The target is a cyclase/dehydrase from Chthoniobacter.

Target sequence: MNLDSQYSFKSVGASIVVSARVEEVYTHWVHVEEFPHFMGAVREIRNMEDNRFYWRVERHGKEYESELQIVLRIPNRRMAWRTISGAESSGVVGFDPLAGDKTRVSFKMKYVPGAGWEDAEELLKRVTARLENFKTYVESISALKSEARK

Starting minibinder sequence: MTAKEEAVIALNEQLEANGIDYTLTADDLTFTDYRDSPDGYTEDTYKHEFTDGNGDDFLITLNIYNFDTGEVKWLAPIEDEDDSLIAYVYN

The two are predicted to dock like this:
């Protein structure tokens, strides 16, 4: 019997600074229909009842489906989620306003290795890249809004 | 029962479920920060660092959100010494 497998979960965490106000950053993060704009692997995402959402991603020629529930939503501050079905994960995202109309986004998740999850080092690289894509996406929208106001 | 007392009950359930040999009390959670949000709530943050009976180190953070409506929400992650998320509890 391998007792370590019953205890084996991993965690990944990363943060970025987005050059936009916390309200704008938070709004884009919680609006899940925008995820395909910065995560090319997402093939489908749908809002469901009771703060749940479904998504389907393609990795290495295989499709993976997950249903997640948002279990905490604190305006412009914090969001937490857990898996309802699919590859198990749960986590917290924090939003901290910084000087100069910037926001720190702090992401941390717990996951069970296997079925669709890489090892911790590779997953950290993927999470970091997704955060950077989100940053680029939000900053491009924020820049357009600033120009229009002029 | 206060939000802090509710959270301690849920935290102790998760400590036990994760094999962390420790029993938390409400007095262990030390106030560390306060934020008054323009979005209609305040945030009180409590923290407690401890070493469990197996010699492993952990950090508990409890965030309590008091909304102008009277609603109270809270979230408390349990993290290990490597900043790994072990579990979290919420109302």
């Amino acid at each position: 019997m391998n007792l370590d497998s019953q205890y084996s979960f991993k965690s990944v965490g990363a943060s970025i600074v987005v050059s936009a106000r916390v309200e704008e950053v938070y709004t884009h993060w919680v609006h899940v229909e925008e995820f395909p704009h910065f995560m090319g692997a997402v093939r489908e995402i749908r809002n469901m009842e009771d703060n749940r959402f479904y998504w389907r991603v393609e990795r290495h020629g295989k499709e993976y489906e997950s249903e997640l529930q948002i279990v905490l939503r604190i305006p412009n501050r914090r969001m937490a989620w857990r898996t309802i079905s699919g590859a198990e994960s749960s986590g917290v995202v924090g939003f901290d306003p910084l000087a100069g109309d910037k926001t720190r986004v702090s992401f941390k998740m717990k996951y069970v290795p296997g079925a669709g999850w890489e090892d911790a080092e590779e997953l950290l690289k993927r999470v970091t890249a997704r955060l950077e894509n989100f940053k680029t996406y939000v900053e491009s929208i924020s820049a357009l809004k600033s120009e229009a106001r002029k | 029962m206060t939000a802090k007392e509710e959270a301690v009950i849920a935290l102790n359930e998760q400590l036990e479920a994760n094999g962390i040999d420790y029993t938390l009390t409400a007095d262990d959670l030390t106030f560390t920060d306060y934020r008054d949000s323009p979005d209609g709530y305040t945030e009180d943050t409590y923290k407690h660092e401890f070493t469990d009976g197996n010699g492993d180190d952990f950090l508990i953070t409890l965030n309590i959100y008091n909304f102008d409506t009277g609603e109270v929400k809270w979230l408390a992650p349990i993290e290990d010494e490597d900043d790994s998320l072990i579990a979290y509890v919420y109302n």

Every structure and every verdict on binding here comes from computation, not from experimental measurement.

The first step combines p.Tyr41Leu and p.Leu85Trp in the starting binder, our initial reference. Tyr41, on strand 2, rests against the target's Ile74 and Pro75 and hydrogen-bonds to the Pro75 backbone. Leu85, in a loop, lies against the target's Lys108 and Lys110, with a backbone hydrogen bond to Ser11.

The variant is far less likely to bind, by the model, and is set aside. It finds no reliable placement on the target, so we cannot read its contacts or apportion blame between the substitutions.

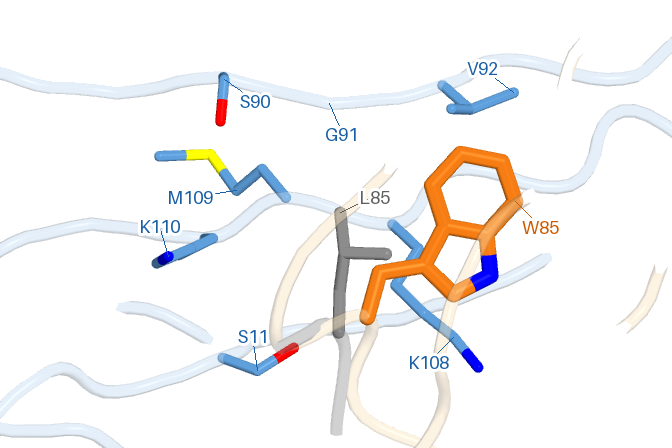
The p.Leu85Trp site, with the variant overlaid on the earlier design's pose, shows the old side chain in gray, the new one in orange and target residues, including Ser11, Lys108 and Lys110, in blue. These views use one predicted model apiece and draw its polar contacts as dashes; the discussion ignores those that don't recur across predictions.

Next come p.Asp39Glu and p.Tyr90Trp. The binder's loop residue Asp39 touches and hydrogen-bonds to the target's Asn76, while Tyr90, on strand 5, leans on the target's Val71.

Predicted binding is reduced, and the reference stays. Glu39 keeps the Asn76 bond and reaches Pro75, but it also brings its negative charge near the target's Glu23. Trp90 adds contact with the target's Arg82. Charge repulsion is a plausible cost, though the tryptophan could also be responsible.

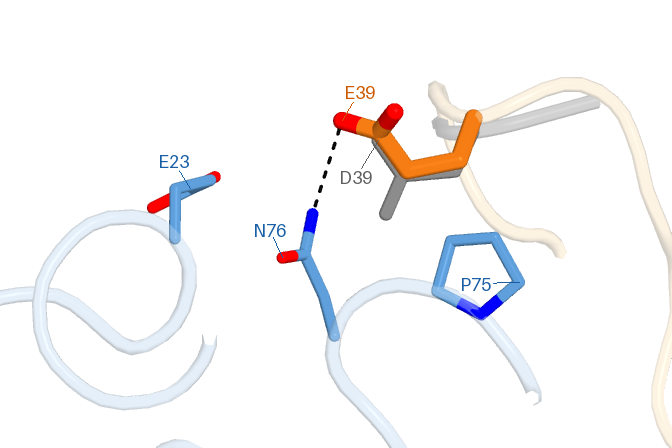
The p.Asp39Glu substitution is shown with target residues Glu23, Pro75 and Asn76.

Now consider p.Phe67Leu. On binder strand 3, the Phe67 ring sits against the target's Ile74 and Pro75.

This design is predicted to bind more weakly and is dropped. Leucine only grazes Ile74, and the binder's Tyr41 loses both its packing and its hydrogen bond at Pro75. The phenyl ring probably covers this nonpolar patch while also holding its neighbor in position.

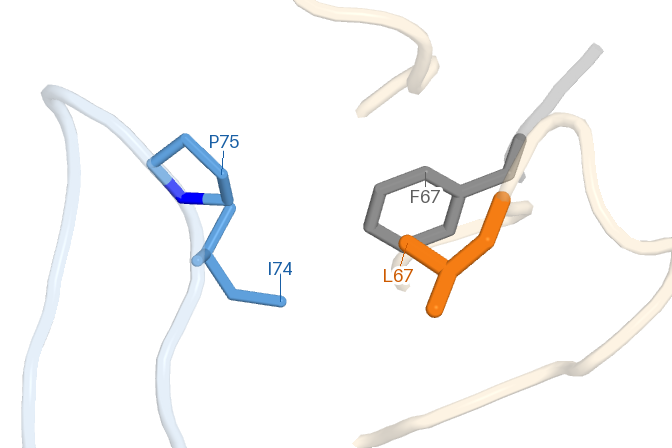
Target residues Ile74 and Pro75 appear beside p.Phe67Leu.

The following step pairs p.Glu6Gln with p.Asp39Tyr. Glu6, in the binder's first helix, has no lasting contact with the target, and Asp39 is the loop residue bonded to the target's Asn76.

Together they are expected to enhance affinity, and this design becomes the reference. Tyr39 still touches Asn76, and now packs against the target's Glu23 and hydrogen-bonds to it. A neutral ring with a hydroxyl donor should suit that acidic neighbor better than a carboxylate does. Gln6 stays out of the interface, which points to the tyrosine, although neither substitution is tested alone.

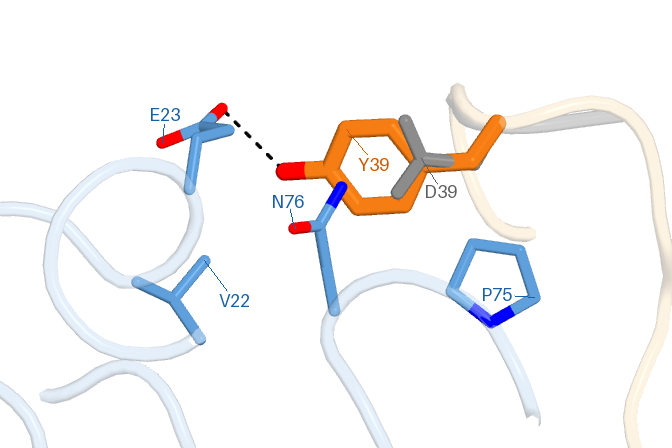
Here p.Asp39Tyr is drawn with the target's Val22, Glu23, Pro75 and Asn76.

We turn to binder strand 1 and p.Arg35Ala. Arg35 forms a salt bridge with the target's Asp96 and also sits close to the positive charge of its Arg77.

The alanine variant scores above the reference and replaces it. Ala35 makes no persistent target contact, so the gain seems to come from what is removed. Relieving the repulsion between the arginines is probably worth more than keeping the salt bridge.

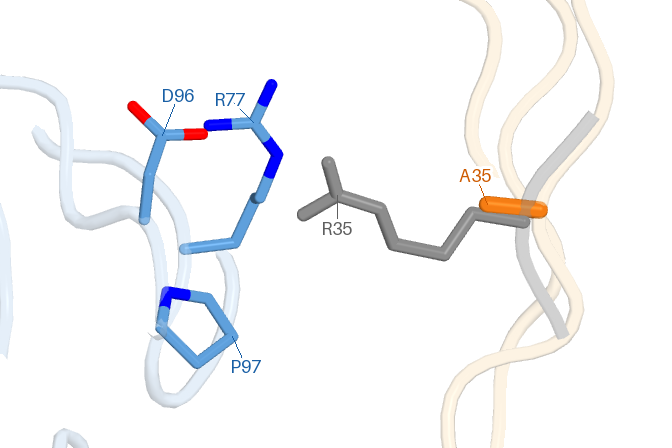
The view of p.Arg35Ala includes target residues Arg77, Asp96 and Pro97.

On binder strand 4, the next substitution is p.Leu75Glu. Leu75 nestles against the target's Leu72, Arg78 and Val92.

The result is predicted to bind more tightly, so Glu75 joins Gln6, Ala35 and Tyr39 in the reference. The glutamate gives up Val92 but still packs on Leu72 and Arg78, and its carboxylate forms a salt bridge with Arg78. Nearby, the binder's Tyr65 trades its hydrogen bond to Arg78 for packing on Arg77. Pairing with the arginine's charge apparently outweighs the lost nonpolar contact.

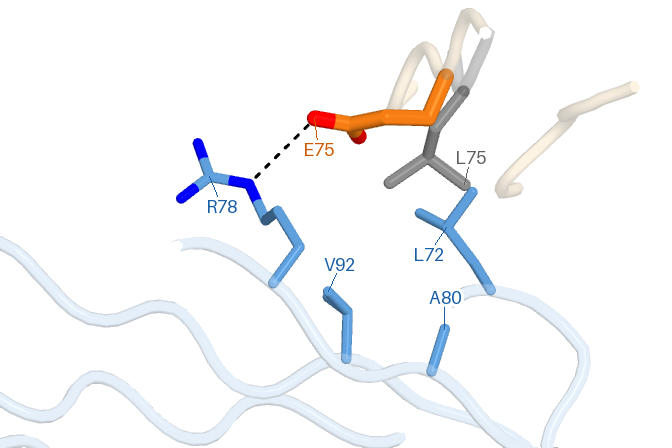
Target residues Leu72, Arg78, Ala80 and Val92 surround p.Leu75Glu.

At the same position, p.Glu75Asp shortens the side chain that touches the target's Leu72 and both packs and pairs with Arg78.

Predicted binding is essentially unchanged, and glutamate is retained. Aspartate keeps the salt bridge and the Leu72 contact, though it no longer packs on Arg78, and the binder's Tyr65 regains its hydrogen bond to that arginine. The negative charge seems to matter more than the exact length.

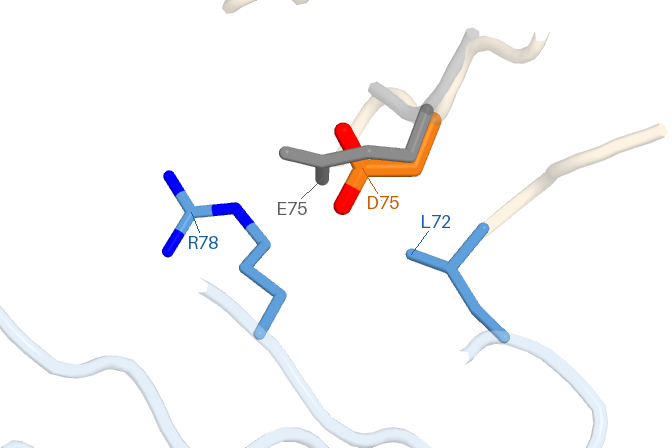
The p.Glu75Asp substitution is pictured with the target's Leu72 and Arg78.

Another step brings p.Glu81Met and p.Ile86Leu together. The binder's loop residue Glu81 just brushes the target's Met1, and Ile86, on strand 5, uses its backbone to hydrogen-bond to the target's Lys110.

The pair scores about level with the reference and is not adopted. Met81 finds no regular partner. Leu86 preserves the backbone bond and touches the target's Phe9, while the binder's Tyr65 slips off Arg77. The added packing brings no evident net benefit.

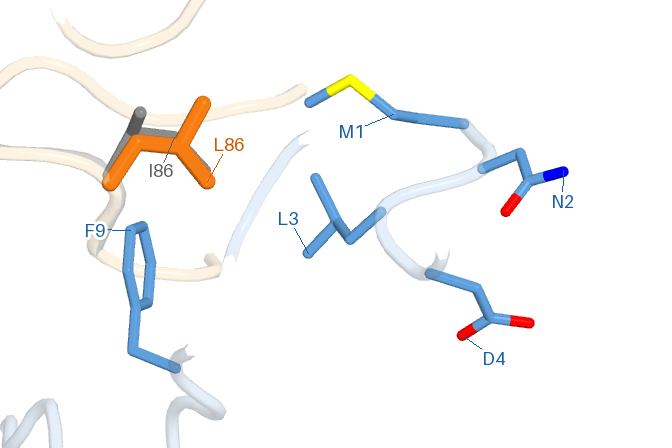
This close-up places p.Ile86Leu beside the target's Phe9 and its N-terminal stretch from Met1 to Asp4.

With p.Glu43Phe, an aromatic ring replaces the acid on binder strand 2 that forms a salt bridge with the target's Arg77.

By the model, the variant is about as likely to bind as the reference, which stands. Phe43 packs on Arg77, and the binder's Tyr65 gains a hydrogen bond to the same residue. Either these contacts compensate for the salt bridge, or that bridge contributes little to begin with.

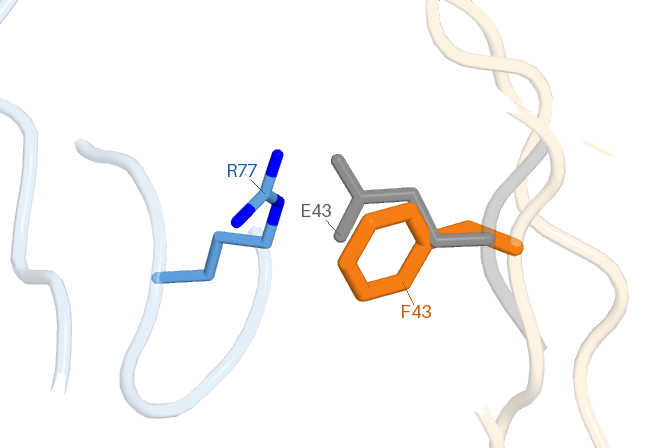
The target's Arg77 is shown next to p.Glu43Phe.

Then we have p.Glu79Met with p.Ile86Asn. Glu79, on binder strand 4, is salt-bridged to the target's Lys108, and Ile86 makes the backbone bond to its Lys110.

Expected affinity stays much the same, and neither substitution is carried forward. Met79 lies against Lys108 in place of the charge pair, and Asn86 keeps the backbone bond. Elsewhere in the binder, Asp83 loses its backbone bond to Lys108, while Asn18 gains a hydrogen bond to Lys110. These exchanges may cancel. Position 86 probably accepts varied side chains because its bond comes from the main chain.

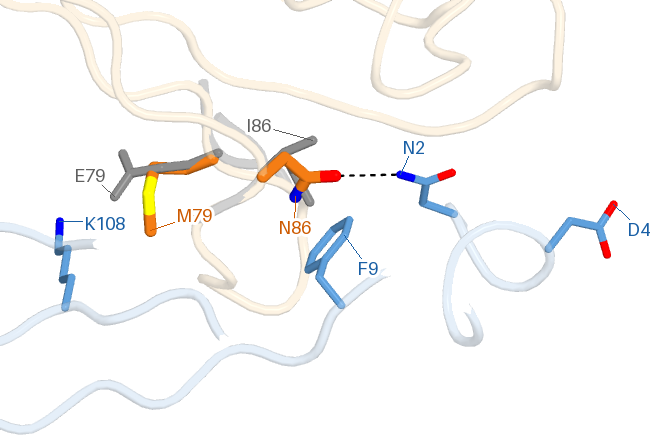
Both p.Ile86Asn and p.Glu79Met are drawn, with target residues Asn2, Asp4, Phe9 and Lys108.

The substitution p.Tyr41Phe removes only a hydroxyl. In the reference, the binder's Tyr41 lies on the target's Ile74 and Pro75 and hydrogen-bonds to the Pro75 backbone.

The change is expected to reduce affinity, so tyrosine stays. Phe41 still touches Ile74 and now meets Arg77, but both the hydrogen bond and the packing at Pro75 are gone. The hydroxyl likely anchors the ring over the proline by donating to its backbone carbonyl.

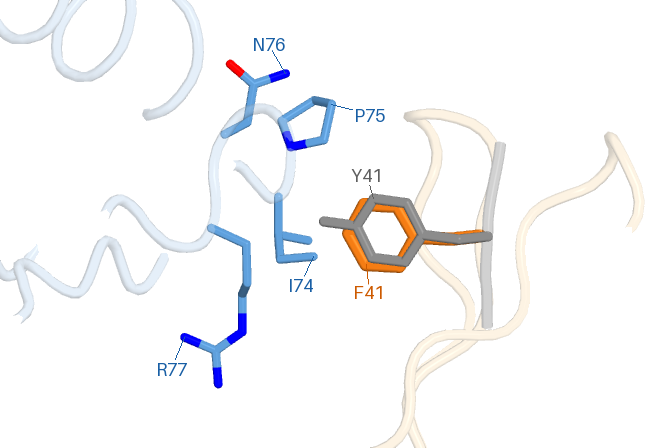
The target segment from Ile74 to Arg77 is displayed with p.Tyr41Phe.

Back in a binder loop, p.Glu81Ile replaces the glutamate that makes only glancing contact with the target's Met1.

Predicted binding hardly moves, and the reference is kept. Like methionine before it, isoleucine forms no stable contact here. This position appears too peripheral for a hydrophobic side chain to find anything to bury against.

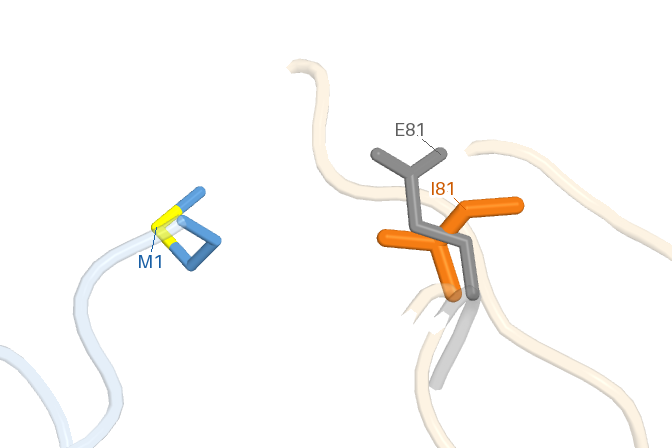
The p.Glu81Ile site is seen with the target's Met1.

Now p.Leu85Trp is tried by itself. In the current reference, the binder's Leu85 packs on the target's Lys108 and makes a backbone hydrogen bond to Ser11.

This variant scores below the reference and is discarded. Trp85 keeps both interactions and also reaches the target's Gly91, Val92 and Lys110, while the binder's Tyr65 loses its packing on Arg77. The contacts do not readily explain the decline. Perhaps the bulky indole fits only by nudging the rest of the binder out of place.

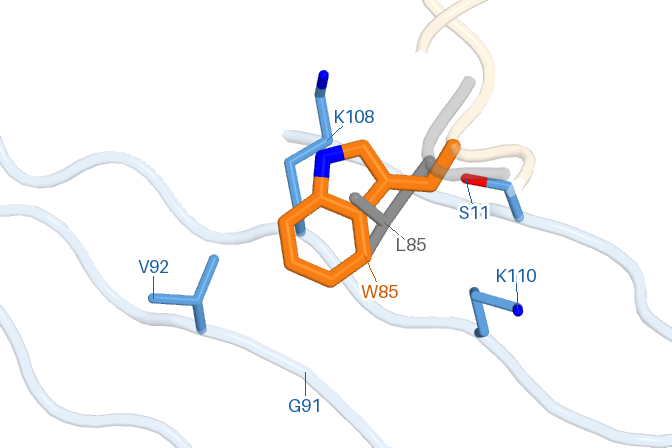
Around p.Leu85Trp are the target's Ser11, Gly91, Val92, Lys108 and Lys110.

We also examine p.Tyr41Leu alone, replacing the binder ring that covers the target's Ile74 and Pro75 and bonds to the Pro75 backbone.

The design is predicted to bind more weakly, and Tyr41 remains. Leucine scarcely reaches either target residue and has no hydroxyl to offer. The binder's Phe67 also loses Ile74, and Tyr65 loses Arg77, though Tyr90 picks up the target's Leu72. Taken with the phenylalanine result, this suggests the site needs tyrosine's reach and its hydrogen bond. Each substitution from the first step thus proves unfavorable by itself in this later background.

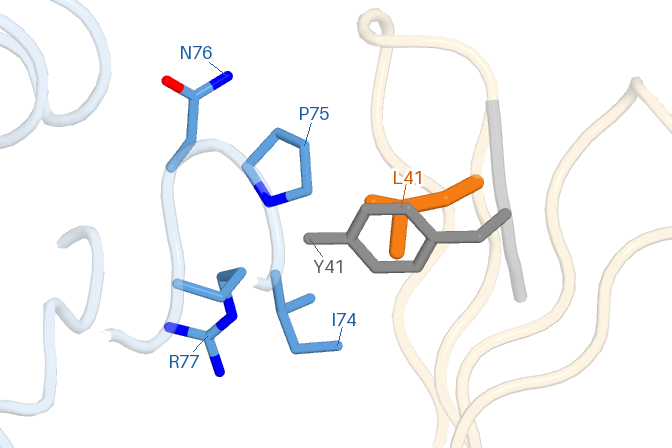
The p.Tyr41Leu substitution is viewed against target residues Ile74, Pro75, Asn76 and Arg77.

With p.Glu43Ala, the binder side chain that forms a salt bridge with the target's Arg77 is trimmed to a methyl group.

Predicted binding is about the same, and the reference holds. Ala43 has no sustained target contact, and nothing new replaces the bridge. Since glutamate, phenylalanine and alanine all fare alike, this charge pair probably adds little, perhaps because water competes for both charges.

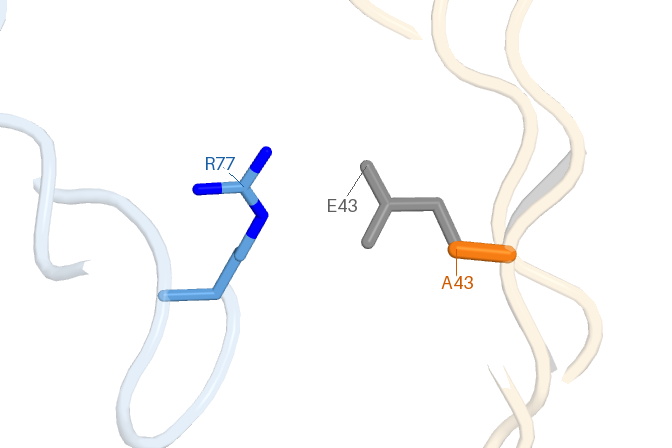
This view shows p.Glu43Ala and the target's Arg77.

The best design overall carries p.Glu6Gln, p.Arg35Ala, p.Asp39Tyr and p.Leu75Glu. It is predicted to bind far more tightly than the starting binder, and its interface is modelled with confidence.

Final sequence: MTAKEQAVIALNEQLEANGIDYTLTADDLTFTDYADSPYGYTEDTYKHEFTDGNGDDFLITLNIYNFDTGEVKWEAPIEDEDDSLIAYVYN

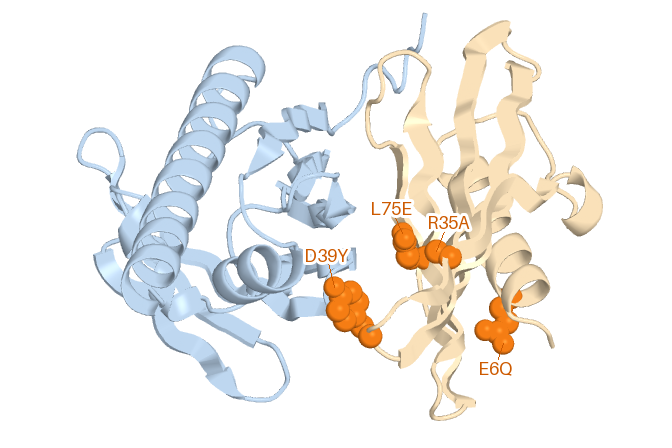
The whole final complex shows the target in pale blue and the binder in pale orange, with side chains that differ from the start as orange spheres.

So what does this target want from a binder? The predictions favor aromatic cover for its Ile74 and Pro75, supplied by the binder's Phe67 and Tyr41, with the tyrosine hydroxyl bonded to the target backbone. They favor an acid at binder position 75, either glutamate or aspartate, to pair with the target's Arg78. At position 35, near the target's Arg77, they prefer small, neutral alanine to arginine. Tyrosine at 39 appears to suit the target's Glu23, although that evidence comes from a paired substitution.

The modelled interface also uses backbone hydrogen bonds from binder residues 83, 85 and 86 to the target's Lys108, Ser11 and Lys110, respectively, along with packing by the binder's Tyr65, Tyr88 and Tyr90. Positions 43 and 81 tolerate the replacements tried, as do 79 and 86 in paired steps. The predictions argue against shrinking the rings at 41 and 67, removing the hydroxyl at 41, enlarging Leu85 to tryptophan, and placing like charges beside the target's Arg77 or, less certainly, its Glu23.